# Shaping a minibinder against a Nudix hydrolase

The target is a Nudix hydrolase domain-containing protein from the Terrabacteria group.

Target sequence: MSDEVEAVEATPSEEPFLESSGGVVYREKNGVMQVAVVQTQRGAWVLPKGAVEREEDPEAAAIREILEETGIEGEVEEDLGKIRYEVRPDLWTGFVPKVVHQYLLRTTGGNIRPDPSEHVEARWIPVADAVRLLHHANERTVMLRAEEILNRKGPEDSGE

Starting minibinder: QKPTPEEAVMALEASEEFTDLTDEPVKRLYKGMFTPEQSAELLALFKKKRAARLARKRGLRGR

The two are predicted to dock like this:
């Protein structure tokens, strides 16, 4: 066991302190690309996400968290990148780095519903509406990336 | 000013970050702030709160 392995595990300044995963699960319905969004207890619309568990792959975490929070089964199609920012979990600690892995998932099953322990609602909405609806600017940026990908699929593939 | 372990866990539970916290980040977050006894209390309280939330989220009670 080398010191280099321990340094990687020992949280170098570039390693995330908090690591979460989630993303944009989509479907096409009646020619419209729709994405799943959830509403917090405080009324904010956000993307589904949650902690990457010990030894869990971030893609697996995204699939699991989306299923748990929305009821939707999905498969990862694209990496939408990472949101990196600092958070201060409480007033007694400093700011710590956080990363959220973001993926684009194609729906493979399930029926949308919220996890009521965390959210008051979950909805399918058109991707363009999600870009405007999402509360956090960084999630809106992720949704813009998803929209670009989905627009290439929808308009070109519609036969319309 | 330093919190008690209970005050710290209550603040974490109220934060937007709570669903993104697991045991190891919580240990690291307060490293050096608490005595060993206080750190054990903090982690036990956190684990209890997290387990209750996960049980509701995952429906573990109603298999």
């Amino acid at each position: 066991m080398s010191d280099e392995v321990e340094a990687v595990e020992a949280t170098p300044s570039e390693e995330p302190f908090l690591e979460s995963s989630g993303g944009v699960v989509y479907r096409e319905k009646n020619g419209v690309m729709q994405v799943a969004v959830v509403q917090t207890q405080r009324g904010a619309w956000v993307l589904p996400k949650g902690a990457v568990e010990r030894e869990e792959d971030p893609e697996a975490a995204a699939i699991r968290e989306i299923l748990e929070e929305t009821g939707i089964e999905g498969e990862v199609e694209e990496d939408l990148g990472k949101i990196r920012y600092e958070v201060r979990p409480d007033l007694w600690t400093g700011f710590v780095p956080k990363v959220v892995h973001q993926y684009l998932l194609r729906t493979t099953g399930g029926n949308i519903r919220p996890d009521p322990s965390e959210h008051v609602e979950a909805r399918w909405i058109p991707v363009a509406d999600a870009v405007r609806l999402l509360h956090h600017a960084n999630e809106r940026t992720v949704m813009l990336r998803a929209e670009e990908i989905l627009n290439r699929k929808g308009p070109e593939d519609s036969g319309e | 000013q330093k919190p008690t372990p209970e005050e710290a866990v209550m603040a974490l539970e109220a934060s937007e970050e709570f669903t993104d916290l697991t045991d190891e980040p919580v240990k690291r977050l307060y490293k050096g702030m608490f005595t060993p006894e206080q750190s054990a209390e903090l982690l036990a309280l956190f684990k209890k709160k997290r387990a209750a939330r996960l049980a509701r989220k995952r429906g573990l009670r109603g298999r």

Nothing here is measured: the structures and the effects on binding are all computed predictions.

## Charged side chains along the interface

The first mutant changes Arg28 to Lys in binder helix 2, where the arginine rests against target Phe17. Given this edit, the binder is predicted to bind the target better. Lys28 still lies against Phe17, while binder Arg53 and Lys57 each give up a contact, so the contacts do not explain the gain. Lys28 enters the parent sequence, the best design so far, from which each new mutant is made.

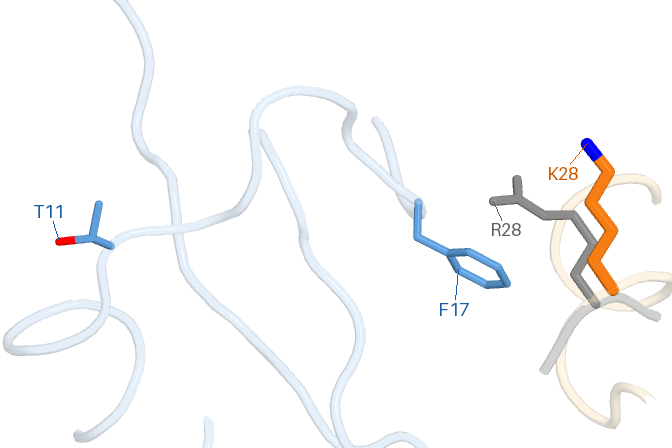
Arg28 to Lys beside target Thr11 and Phe17, with the old side chain gray, the new one orange and target residues blue. Each close-up shows one of several predicted models, with close polar atoms joined by dashes; some don't hold up in repeat predictions, and the text doesn't count them.

The next mutant pairs Glu17 to Asp, in the loop after helix 1, with Lys57 to His, in helix 3. Binder Glu17 touches target Val87 and forms a salt bridge with Lys98, while binder Lys57 bridges to target Glu65, Glu68, Glu69 and Glu118. The predicted effect is that binding gets much weaker. No reliable pose emerges. A short, mostly neutral histidine probably serves the acidic cluster poorly, although this mutant cannot separate the two edits.

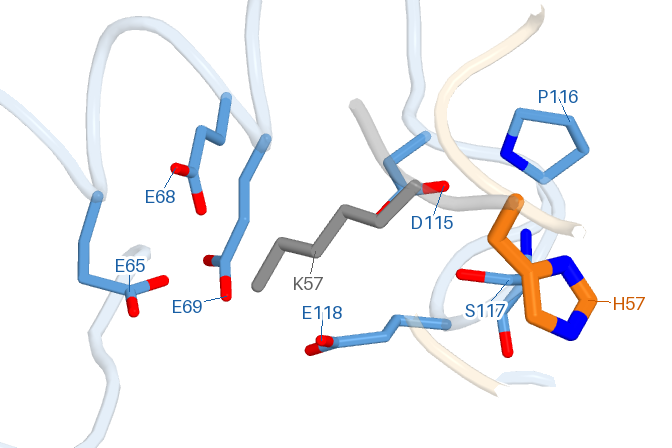
Lys57 to His, laid onto the parent's pose, among target Glu65, Glu68, Glu69 and Glu118.

Glu17 to Asp now comes with Lys28 to Arg, altering the binder residues that meet target Val87 and Lys98, and target Phe17, respectively. Against the parent sequence, this mutant is predicted to bind more weakly. Asp17 keeps both partners, but Arg28 only grazes target Glu15 and Pro16. Undoing the first edit may account for the decline. Since Asp17 permits a bound pose here, His57 looks the likelier cause of the previous loss.

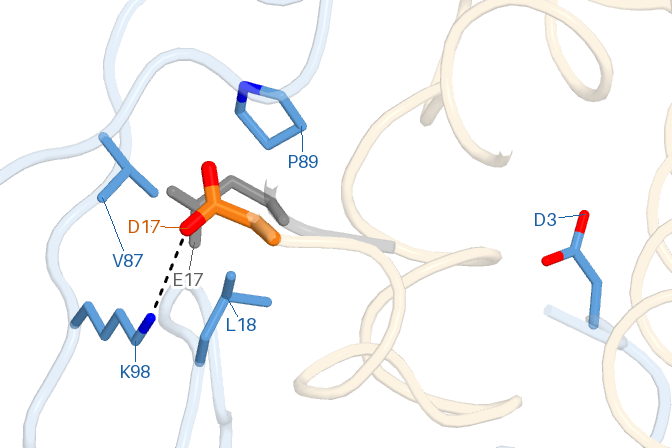
Glu17 to Asp near target Asp3, Val87 and Lys98.

Lys2 to Ile changes an N-terminal residue that brushes target Trp92, and Arg50 to Tyr changes a helix 3 residue salt-bridged to target Glu53. With both edits, the binder is expected to bind far worse. It can no longer be placed with confidence. Tyrosine cannot replace the charge that pairs with Glu53, a plausible cause, though Ile2 may contribute.

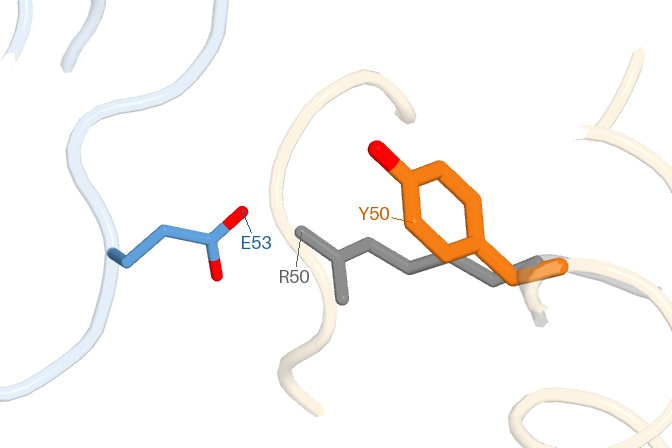
Arg50 to Tyr, laid onto the parent's pose, beside target Glu53.

Arg61 to Gln lies in the binder's C-terminal tail, where the arginine just reaches target Arg113. The computed effect is that binding gets neither stronger nor weaker. Gln61 makes no lasting contact, which suggests that this position contributes little. The parent sequence still carries only the Lys28 edit.

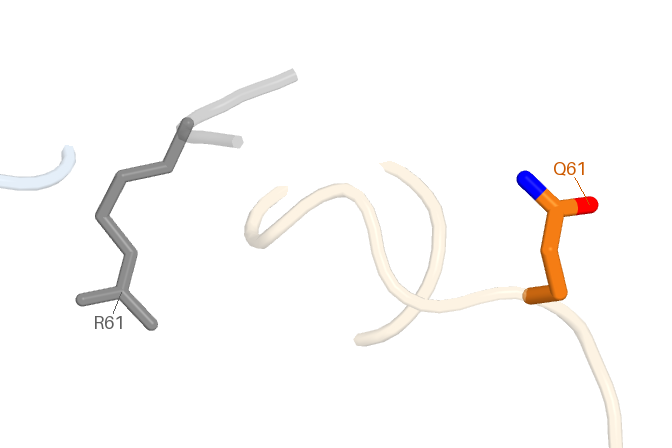
Arg61 to Gln, with the old binder laid onto the new pose and no target residue close enough to draw.

## The loops flanking helix 2 and their neighbors

One mutant combines Thr19 to Val, Leu21 to Arg and Leu29 to Gln. Loop residues Thr19 and Leu21 lean on target Glu118 and Leu18, respectively, and Leu29 in helix 2 sits against target Phe17, Pro89 and Thr93. Compared with the parent sequence, the mutant is expected to bind far more weakly. It finds no dependable pose. Putting charged or polar groups on a largely nonpolar patch is probably costly, because they shed water without gaining good partners, but no single edit can be blamed.

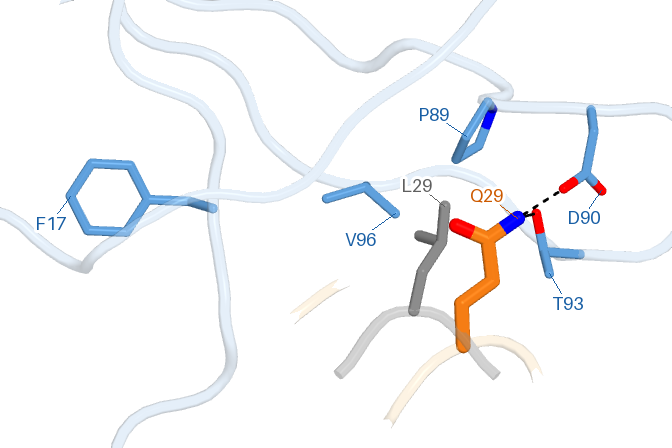
Leu29 to Gln with target Phe17, Pro89, Thr93 and Val96.

Thr22 to Ala trims a loop residue that lightly touches target Ala51, Val52 and Glu53. With this edit, the binder is predicted to bind worse. Ala22 remains at the fringe, but helix 2 changes partners: binder Pro25 and Lys28 leave target Phe17, and the lysine meets target Ser13 and Pro16 instead. The branched threonine may help shape the loop that positions this helix, and it stays.

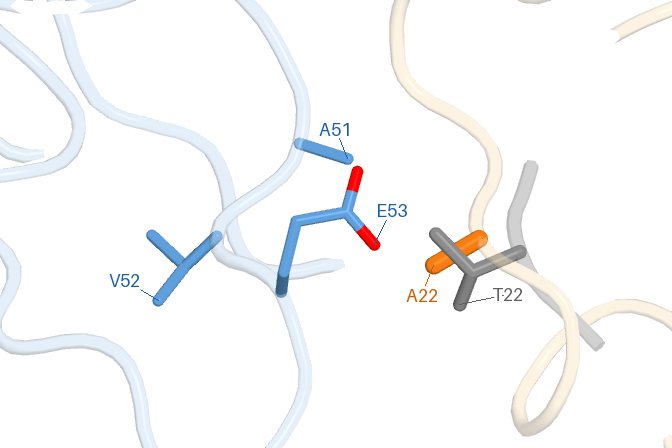
Thr22 to Ala beside target Ala51, Val52 and Glu53.

Next come Met33 to Lys, just after helix 2, and Arg53 to His, in helix 3. The methionine lies against target Trp92, and the arginine forms a salt bridge with target Glu118. The predicted effect of the pair is that binding gets stronger. Lys33 rests on target Thr93, while His53 fits against target Ser117 and Glu118 and hydrogen-bonds to the latter. Binder Ser15 and Leu21 also gain contact with target Pro89, and binder Lys57 settles against target Glu69. A closer overall fit may be the reason, with the credit undivided. Both edits join the parent sequence.

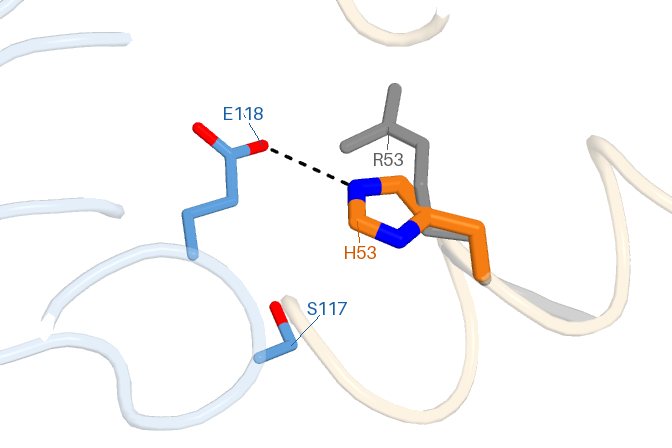
Arg53 to His beside target Ser117 and Glu118.

The following mutant carries Thr19 to Asp, Gln38 to Glu and His53 to Arg. Binder Thr19 and His53 both touch target Glu118, whereas Gln38, in helix 3, has no regular partner. Set against the parent sequence, the mutant is predicted to bind much more weakly. Asp19 puts a negative charge beside Glu118, Arg53 only skims target Ser117, and Glu38 remains unengaged. Charge repulsion and the loss of the histidine's contacts could both contribute.

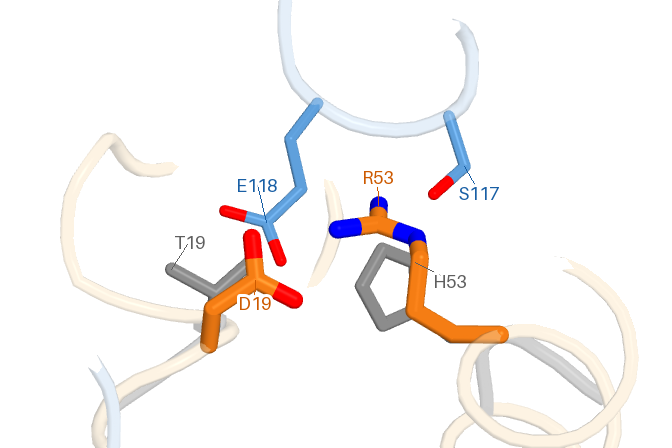
Thr19 to Asp and His53 to Arg around target Ser117 and Glu118.

Leu21 to His, made alone, changes the loop residue that now touches both Leu18 and Pro89 of the target. Given this edit, the binder is expected to bind far worse. No convincing pose is found. The flat, polar ring presumably cannot stand in for leucine between these nonpolar partners, a reading that also fits the earlier mutant containing Arg21. The parent sequence keeps Leu21.

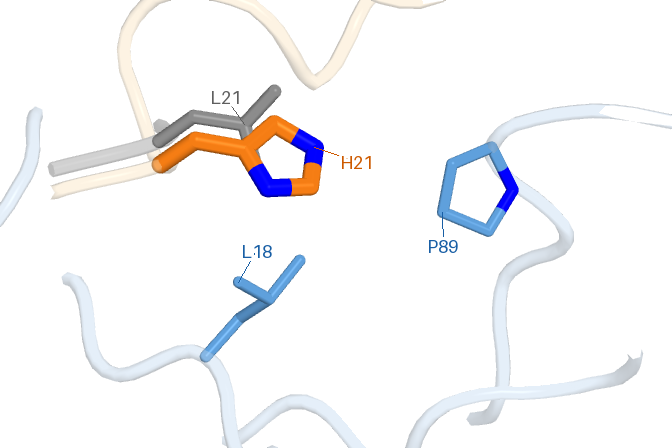
Leu21 to His with target Leu18 and Pro89.

## Helix 2 and the N-terminal segment

Ala8 to Ser, in helix 1, accompanies Pro25 to Ser and Leu29 to Ile, in helix 2. Ala8 grazes target Asp90, Pro25 lies on target Phe17 and Leu18, and Leu29 meets target Phe17 and Thr93. Relative to the parent sequence, this mutant is predicted to bind more tightly.

Ser25 keeps the Leu18 contact and hydrogen-bonds to the backbone of Phe17, while binder Lys28 gains a hydrogen bond to the backbone of target Pro16. Ile29 sits against target Thr93 and Val96, and Ser8 remains marginal. Unlike proline, serine can donate hydrogen bonds, which may help secure this target loop, although its effect is not isolated. All three edits are carried forward.

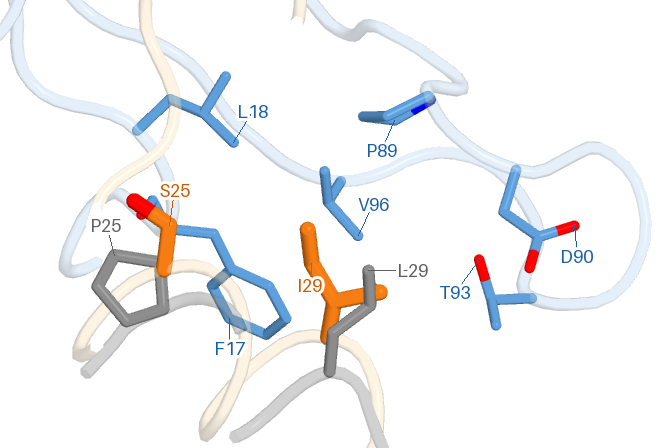
Leu29 to Ile and Pro25 to Ser with target Phe17, Leu18, Thr93 and Val96.

Gln1 to Glu adds a negative charge at the binder's first residue, which has only a glancing contact with target Trp92. The modelled effect is that binding stays about the same. Glu1 touches Trp92 just as lightly, probably too peripheral for its charge to matter. The edit is not kept.

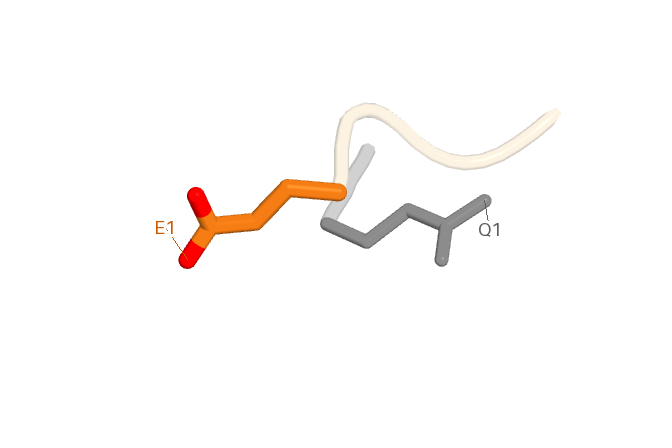
Gln1 to Glu, with no target residue near enough to be drawn.

Another mutant joins Ser25 to Met, Lys28 to Leu and Arg50 to Asn. Ser25 and Lys28 hydrogen-bond to the target backbone at Phe17 and Pro16, and Lys28 and Arg50 form salt bridges with target Glu15 and Glu53, respectively. With these edits, the binder is predicted to bind much worse. Met25 spreads over target Pro16, Phe17 and Leu18, Leu28 touches Pro16, and Asn50 has no stable partner. Nonpolar contact apparently does not repay the lost hydrogen bonds and salt bridges. None of the edits is kept.

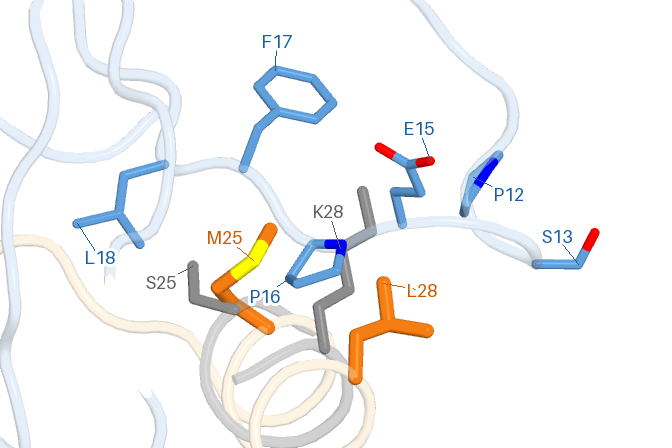
Lys28 to Leu and Ser25 to Met along target Glu15, Pro16, Phe17 and Leu18.

## The loop position facing target Lys98

Glu17 to Trp is paired with Arg58 to Asp. Binder Glu17 lies across target Val87 and Pro89 and bridges to Lys98. Arg58, in helix 3, bridges to target Glu53 and Glu68. The expected effect is that binding gets weaker. Trp17 keeps the nonpolar contacts and adds target Tyr85, but the Lys98 bridge is gone and Asp58 holds no steady contact. An aspartate is an unlikely partner for two glutamates, so lost charge pairing at either site may be responsible.

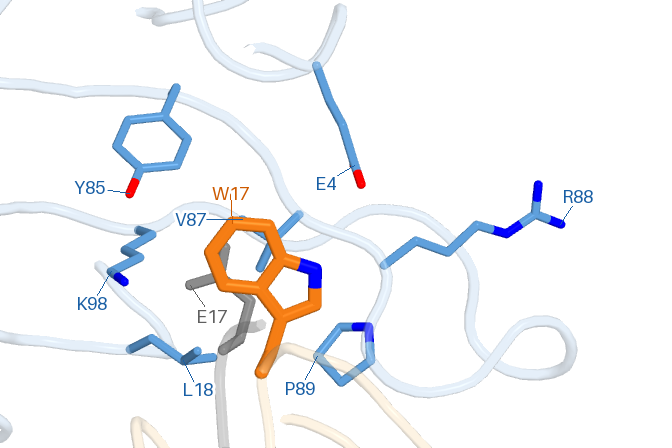
Glu17 to Trp with target Tyr85, Val87, Pro89 and Lys98.

From the same parent sequence come Gln1 to Ser, Ser8 to Arg and Glu17 to Ser. Gln1 and Ser8 brush target Trp92 and Asp90, respectively, while Glu17 pairs with target Lys98. This mutant is expected to bind far more weakly than its parent. Arg8 gains a salt bridge to Asp90 and leans on Trp92, but Ser1 loses touch and Ser17 scarcely reaches target Leu18 and Val87. Binder Ser25 also loses its hold. Serine may be too small for position 17, besides lacking the charge, though Arg8 could also shift the binder.

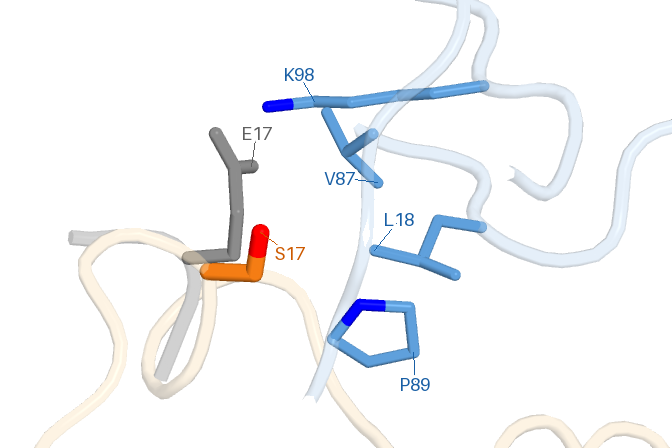
Glu17 to Ser with target Leu18, Val87, Pro89 and Lys98.

Glu17 to Val is combined with Tyr30 to Phe and Lys33 to Pro. Glu17 again supplies the bridge to target Lys98, Tyr30 in helix 2 hydrogen-bonds to target Asp90, and both Tyr30 and Lys33 touch target Thr93. Given these edits, the binder is predicted to bind far worse. Val17 retains target Val87 and Pro89, Phe30 meets Pro89 and Asp90, and Pro33 lies on Trp92. The salt bridge and the tyrosine's hydrogen bond disappear, as do the contacts of binder Ser25. The missing polar groups probably matter, but their shares cannot be separated, and the parent sequence stands.

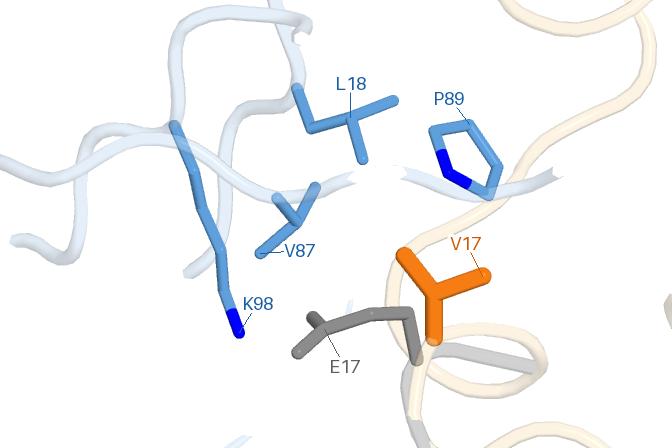
Glu17 to Val with target Leu18, Val87, Pro89 and Lys98.

## The interface as a whole

The best design overall carries Ala8 to Ser, Pro25 to Ser, Arg28 to Lys, Leu29 to Ile, Met33 to Lys and Arg53 to His. It is predicted to bind far better than the starting minibinder, with a confidently modelled interface.

Final sequence: QKPTPEESVMALEASEEFTDLTDESVKKIYKGKFTPEQSAELLALFKKKRAAHLARKRGLRGR

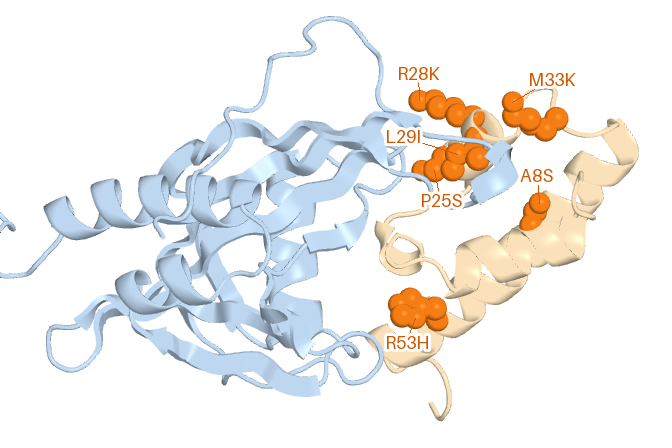
The final complex, with the target pale blue, the binder pale orange and side chains that differ from the start as orange spheres.

The predictions favor a binder whose helix 3 answers the target's glutamates with positive charge at positions 50, 57 and 58, alongside a histidine at 53 that hydrogen-bonds to target Glu118. In the loop before helix 2, they favor an acid at 17 for target Lys98 and a leucine at 21 for target Leu18 and Pro89, with threonines at 19 and 22. Binder Asp20 pairs with target Lys49 and Lys98, though no mutant tests it. On helix 2, the favored combination has Ser25 and Lys28 bonding to the target backbone, a nonpolar residue at 29, and Tyr30 bonding to target Asp90.

The predictions disfavor a polar residue at binder position 21, an acid beside target Glu118, and trading salt bridges or hydrogen bonds for nonpolar contact alone. Single edits support the preferences at 21, 22 and 28, while the others are inferred from combined edits and are less certain.